Reshaping a nanobody against a bacterial CoA-binding protein

The surface covered in this exercise lies on a bacterial CoA-binding protein and consists of two helices and the loops beside them, where acidic and polar side chains mingle with small and aliphatic ones. The binder was a nanobody, whose three variable loops are called CDR1, CDR2 and CDR3. All structures and changes in binding described here were computed, and none was measured.

Target sequence: MDSEGRIAIVGLSPKEHRDSHKVAKYLIEHGHDVVPVHPKATEILGRKCYPNLKSVEGPIEVVDVFLNPDRVTNVAEEAVEIGAKYFWLQLGVINDDAAELVRQAGLSVVMDRCIKIEHERISRGS

Starting nanobody: QVKLQQSGGGLVQPGGSLRLSCAASESFFNVVVMGWYRQAPGNQRELVATISSRGVTYYADSVKGRFTISRDNAKNTVYLQMNNLEPGDTAVYYCNLFEREEGGRYEQYWGQGTQVTVSS

Residues are numbered sequentially along each chain, without an antibody numbering scheme. One target helix includes Thr73 to Glu81, and the other Asp97 to Ala105. Each variant was made from, and compared with, the best design at that point, called the parent.

Variant 1. F98Y/Y106K altered two aromatic residues in CDR3. The starting nanobody could not be placed reliably on the target, so neither had known contacts. The pair was predicted to weaken binding and was dropped. The variant's placement was just as uncertain, leaving no structural explanation.

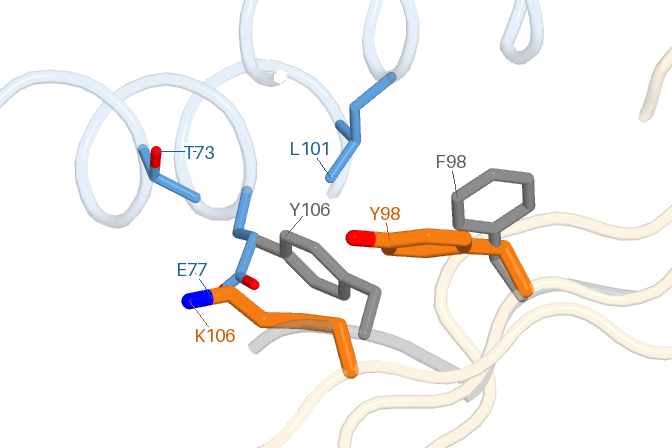
F98Y/Y106K near target Thr73, Glu77 and Leu101, with the old binder laid onto the new pose, old side chains gray, new ones orange and target residues blue. These views use one predicted model apiece and draw its polar contacts as dashes; the description keeps to bonds found in a majority of the models.

Variant 2. S53K replaced a CDR2 serine, likewise without known contacts. This change was predicted to strengthen binding and gave a new parent. The nanobody now had a defined position, with the backbone of Lys53 hydrogen-bonded to target Glu81. That bond does not require lysine, so the benefit may have come from adding positive charge near an acidic helix.

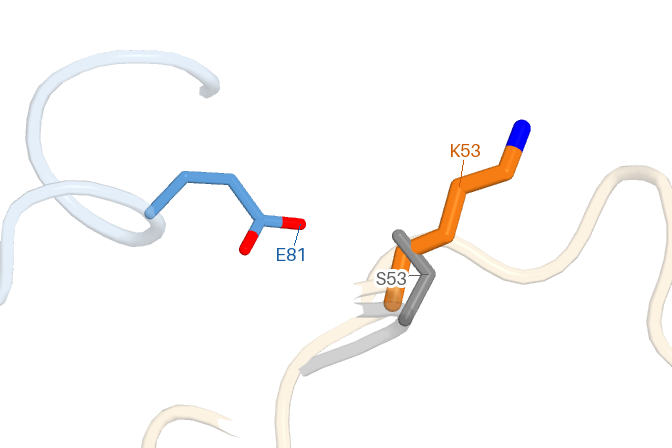
S53K beside target Glu81.

Variant 3. R54F changed the next CDR2 residue, an arginine that lay against target Glu81 and bonded to it through its backbone. A large loss of binding was predicted, and the parent was retained. No dependable complex emerged. A phenyl ring is probably a poor substitute for a positive side chain beside a carboxylate.

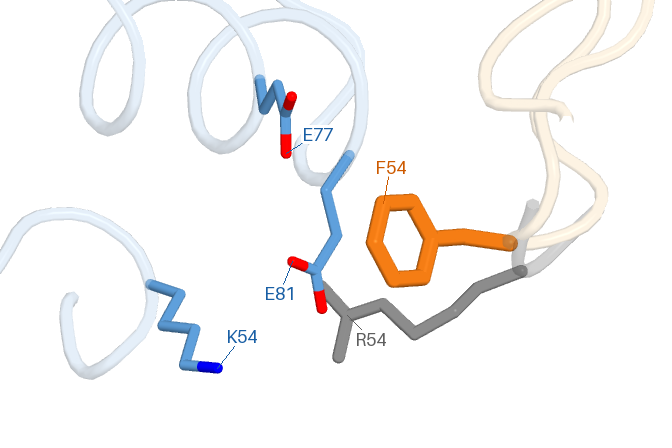
R54F with target Lys54, Glu77 and Glu81.

Variant 4. R100S/Y106N changed two CDR3 residues. Arg100 had hydrogen-bonded to target Asn74 and formed a salt bridge with Glu77, while Tyr106 had rested on target Thr73, Glu77 and Leu101 and hydrogen-bonded to Glu77. The variant underperformed badly in silico and was discarded. Its position on the target was unresolved. Losing a charge pair and a broad ring together could explain this, though their shares cannot be separated.

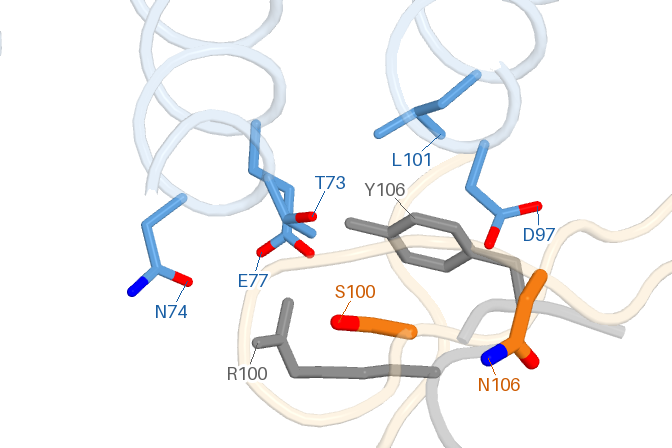
R100S/Y106N laid onto the parent's pose, with target Thr73, Asn74, Glu77 and Leu101.

Variant 5. V56F/Y58H/R100Y combined changes in CDR2 and CDR3. Val56 had touched target Glu81, Tyr58 had touched target Gly106, and Arg100 had engaged target Asn74 and Glu77. The combination was expected to hurt greatly and was not kept. Again the nanobody could not be placed. Removal of Arg100 was a common thread with the previous variant, but either CDR2 change could have contributed.

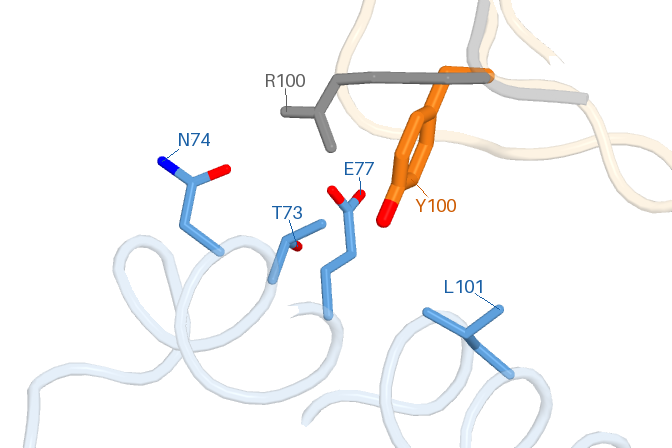
R100Y laid onto the parent's pose, with target Thr73, Asn74, Glu77 and Leu101.

Variant 6. V33L lengthened a CDR1 side chain that had touched only target Ala105. It was predicted to improve binding greatly, and the variant became the parent. Leu33 reached target Leu101 and Gln104 as well as Ala105, suggesting that it filled nonpolar space valine had left open. Elsewhere, binder Leu47 met target Gln104 and the backbone of binder Gly104 bonded to target Thr73, while binder Thr50 lost its hold on Ala105.

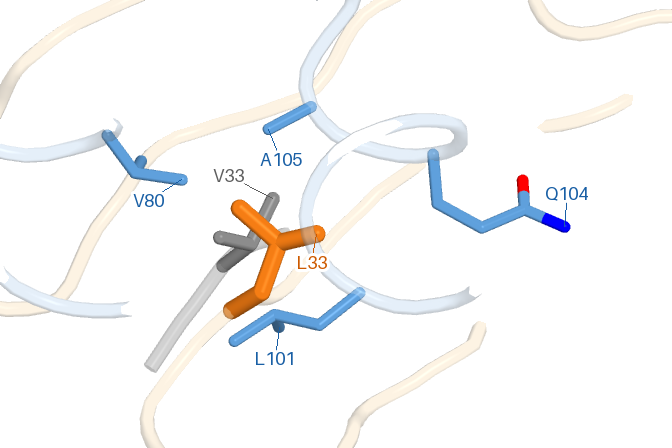
V33L among target Val80, Leu101, Gln104 and Ala105.

Variant 7. G104H added a side chain to the CDR3 glycine whose backbone bonded to target Thr73. Predicted binding was essentially unchanged, so the parent stayed. His104 preserved the bond and leaned against Thr73, but that extra contact apparently counted for little.

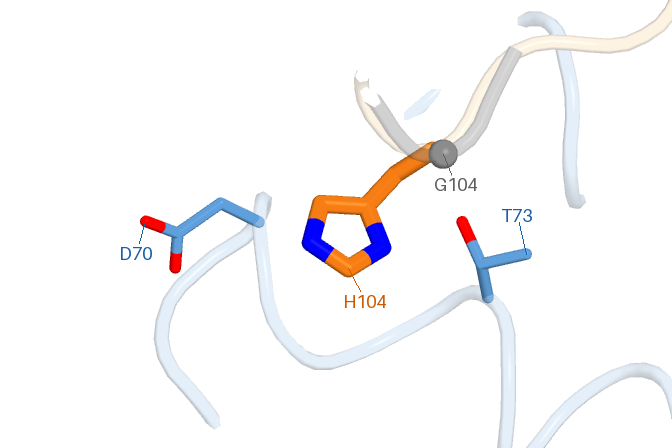
G104H beside target Asp70 and Thr73.

Variant 8. S52K/R100S replaced the CDR2 serine that hydrogen-bonded to target Glu81 and the CDR3 arginine that held target Asn74 and Glu77. The pair was predicted to impair binding severely and was set aside. No reliable binding position remained. Lysine might seem a natural partner for Glu81, but it may not fit where serine did, and the loss of Arg100 could equally have been responsible.

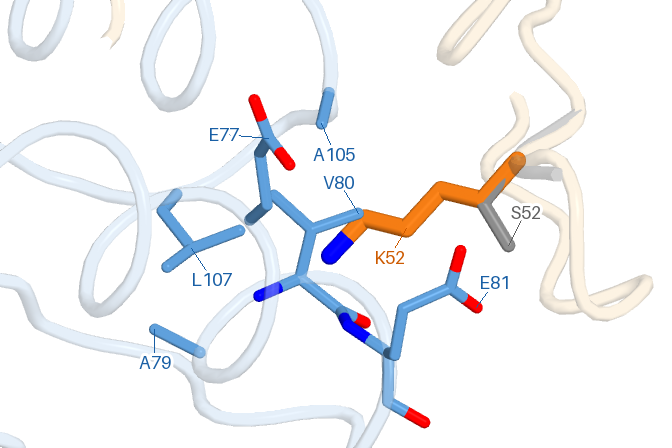
S52K laid onto the parent's pose, with target Glu77, Val80, Glu81 and Ala105.

Variant 9. Y58N/F98W changed a CDR2 tyrosine that lay on target Ala105 and Gly106 and a CDR3 phenylalanine that lay on target Glu100, Leu101 and Gln104. The result was a predicted gain, and both changes were carried forward. Asn58 kept the tyrosine's partners, and Trp98 touched Glu100 and Leu101. Binder Arg100 settled against target Glu77, while Trp98 and binder Leu47 were out of contact with target Gln104. These shifts do not clearly explain the gain or show which change supplied it.

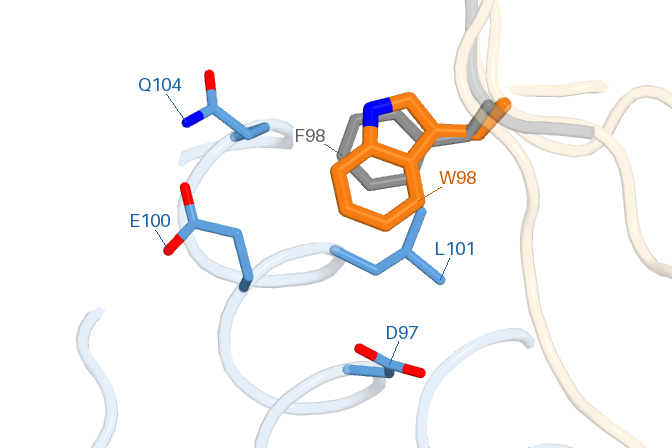
F98W with target Asp97, Glu100, Leu101 and Gln104.

Variant 10. G104H was tried on this new parent, where the glycine backbone still bonded to target Thr73. It made no appreciable difference in silico and was not adopted. Histidine kept the same bond, consistent with a position that works mainly through its backbone.

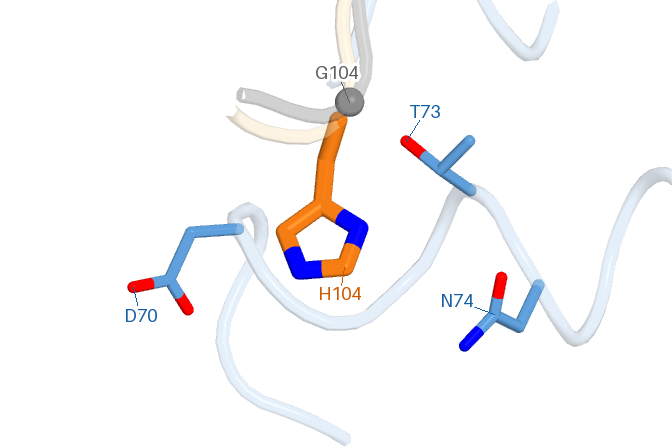
G104H near target Asp70, Thr73 and Asn74.

Variant 11. T50M replaced a CDR2 threonine that hydrogen-bonded to the backbone of target Gln104. The change was expected to hurt, and threonine stayed. Met50 touched target Ala105, and binder Trp98 gained contact with Gln104, but the hydrogen bond was gone. The added packing apparently did not make up for the missing hydroxyl.

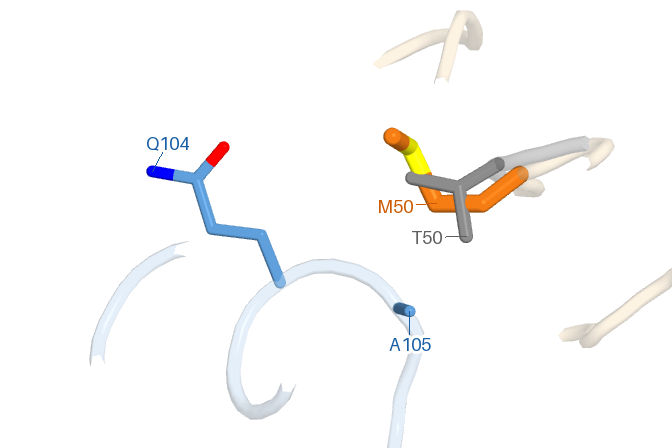
T50M beside target Gln104 and Ala105.

Variant 12. V56T put a hydroxyl on the CDR2 residue resting against target Glu81. Binding was predicted to stay about level, and the parent was kept. Thr56 added a hydrogen bond to the Glu81 backbone, and binder Tyr37 and Asn58 gained bonds to the target backbone. However, binder Thr50 lost its bond, and binder Arg54 gave up a salt bridge with Glu81 and sat near the like charge of target Lys54. The gains and losses plausibly cancelled.

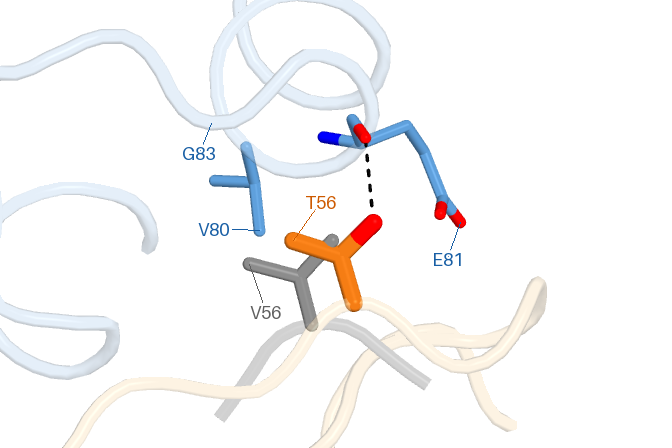
V56T with target Val80, Glu81 and Gly83.

Variant 13. R100N/G104Q changed two CDR3 residues. Arg100 had touched target Thr73, bonded to Asn74 and paired with Glu77, and the Gly104 backbone had bonded to Thr73. The variant underperformed in silico and was dropped. Asn100 hydrogen-bonded to Asn74 and Glu77 but could form no salt bridge, and binder Gln104 only grazed Thr73. Neutral hydrogen bonds may have been an incomplete substitute for the charge pair, although the lost backbone bond could also have mattered.

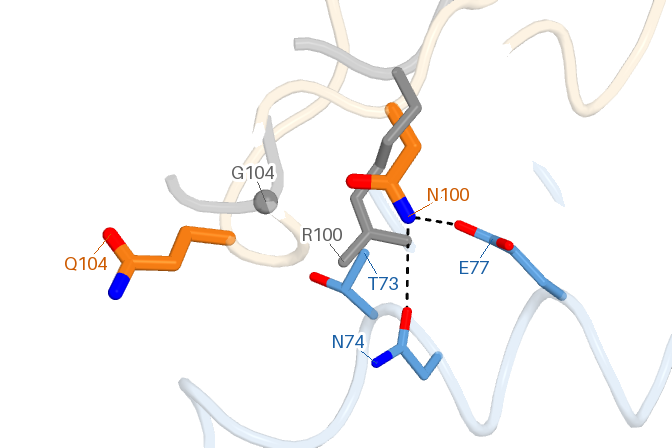
R100N/G104Q with target Thr73, Asn74 and Glu77.

Variant 14. N30R/G104H/Y106W combined one CDR1 change with two in CDR3. Asn30 had no stable target contact, Gly104 bonded to target Thr73, and Tyr106 lay across target Thr73, Glu77, Asp97 and Leu101, hydrogen-bonding to Glu77. This variant outperformed the parent in silico and replaced it. Trp106 kept those interactions and also reached target Ala76 and Ala98, while binder Leu47, Thr50 and Trp98 gained contacts with target Gln104. Arg30 made no lasting contact and G104H alone had been neutral, so the larger ring spanning both helices is the likeliest cause, though it was never tested alone.

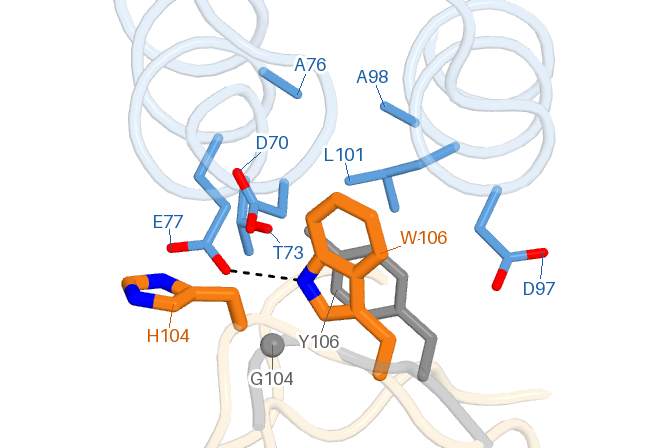
G104H/Y106W with target Thr73, Ala76, Glu77, Asp97, Ala98 and Leu101.

Variant 15. L33F/W106L/Q108G altered CDR1 and CDR3. Leu33 had touched target Leu101, Gln104 and Ala105, Trp106 had spanned the helices, and Gln108 had merely brushed target Gln104. The combination was predicted to weaken binding sharply and was rejected. Phe33 lost target Leu101, Leu106 retained only target Thr73, Asp97 and Leu101, and Gly108 made no steady contact. Poorer filling of the surface and the lost hydrogen bond to target Glu77 probably contributed, but no single change can be blamed.

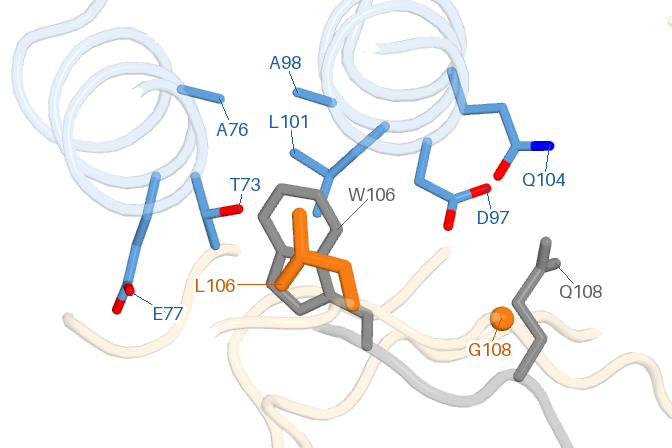
W106L/Q108G with target Thr73, Ala76, Glu77, Asp97, Ala98, Leu101 and Gln104.

The best design overall was variant 14, carrying N30R/V33L/S53K/Y58N/F98W/G104H/Y106W. It was predicted to bind far better than the starting nanobody, and its interface was modelled with confidence.

Final nanobody: QVKLQQSGGGLVQPGGSLRLSCAASESFFRVVLMGWYRQAPGNQRELVATISKRGVTNYADSVKGRFTISRDNAKNTVYLQMNNLEPGDTAVYYCNLWEREEGHRWEQYWGQGTQVTVSS

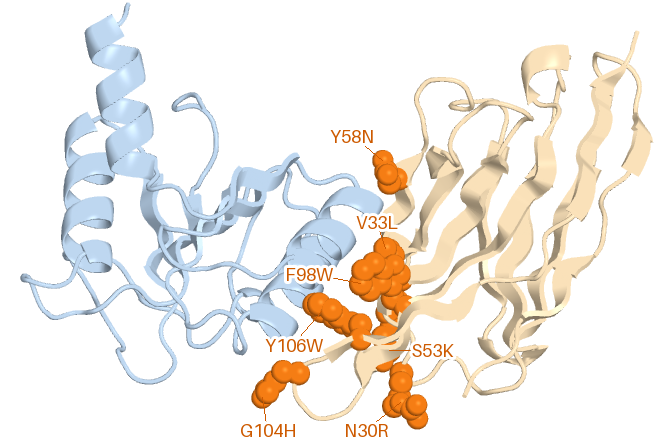
The final complex, with the target pale blue, the binder pale orange and side chains that differ from the start as orange spheres.

For this target, the predictions favor nonpolar packing around its Leu101 and Ala105, together with positive and hydrogen-bonding groups facing its Glu77 and Glu81. On the binder, leucine at 33 was the best-supported packing choice. Tryptophans at 98 and 106 also covered target Leu101, though both arrived alongside other changes. Along the acidic helix, the models favor Lys53 and Arg54, with Ser52 bonding to target Glu81 and Arg100 pairing with target Glu77. Target Gln104 took hydrogen bonds from binder Tyr37, Thr50, Asn58 and Trp98.

The predictions argue against trading the arginine at binder position 54 for phenylalanine, or the hydroxyl at 50 for methionine. With less certainty, since the changes came in groups, they also discourage removing Arg100 or putting a nonaromatic side chain at 106. Histidine at 104 and threonine at 56 were tolerated but offered no predicted advantage on their own.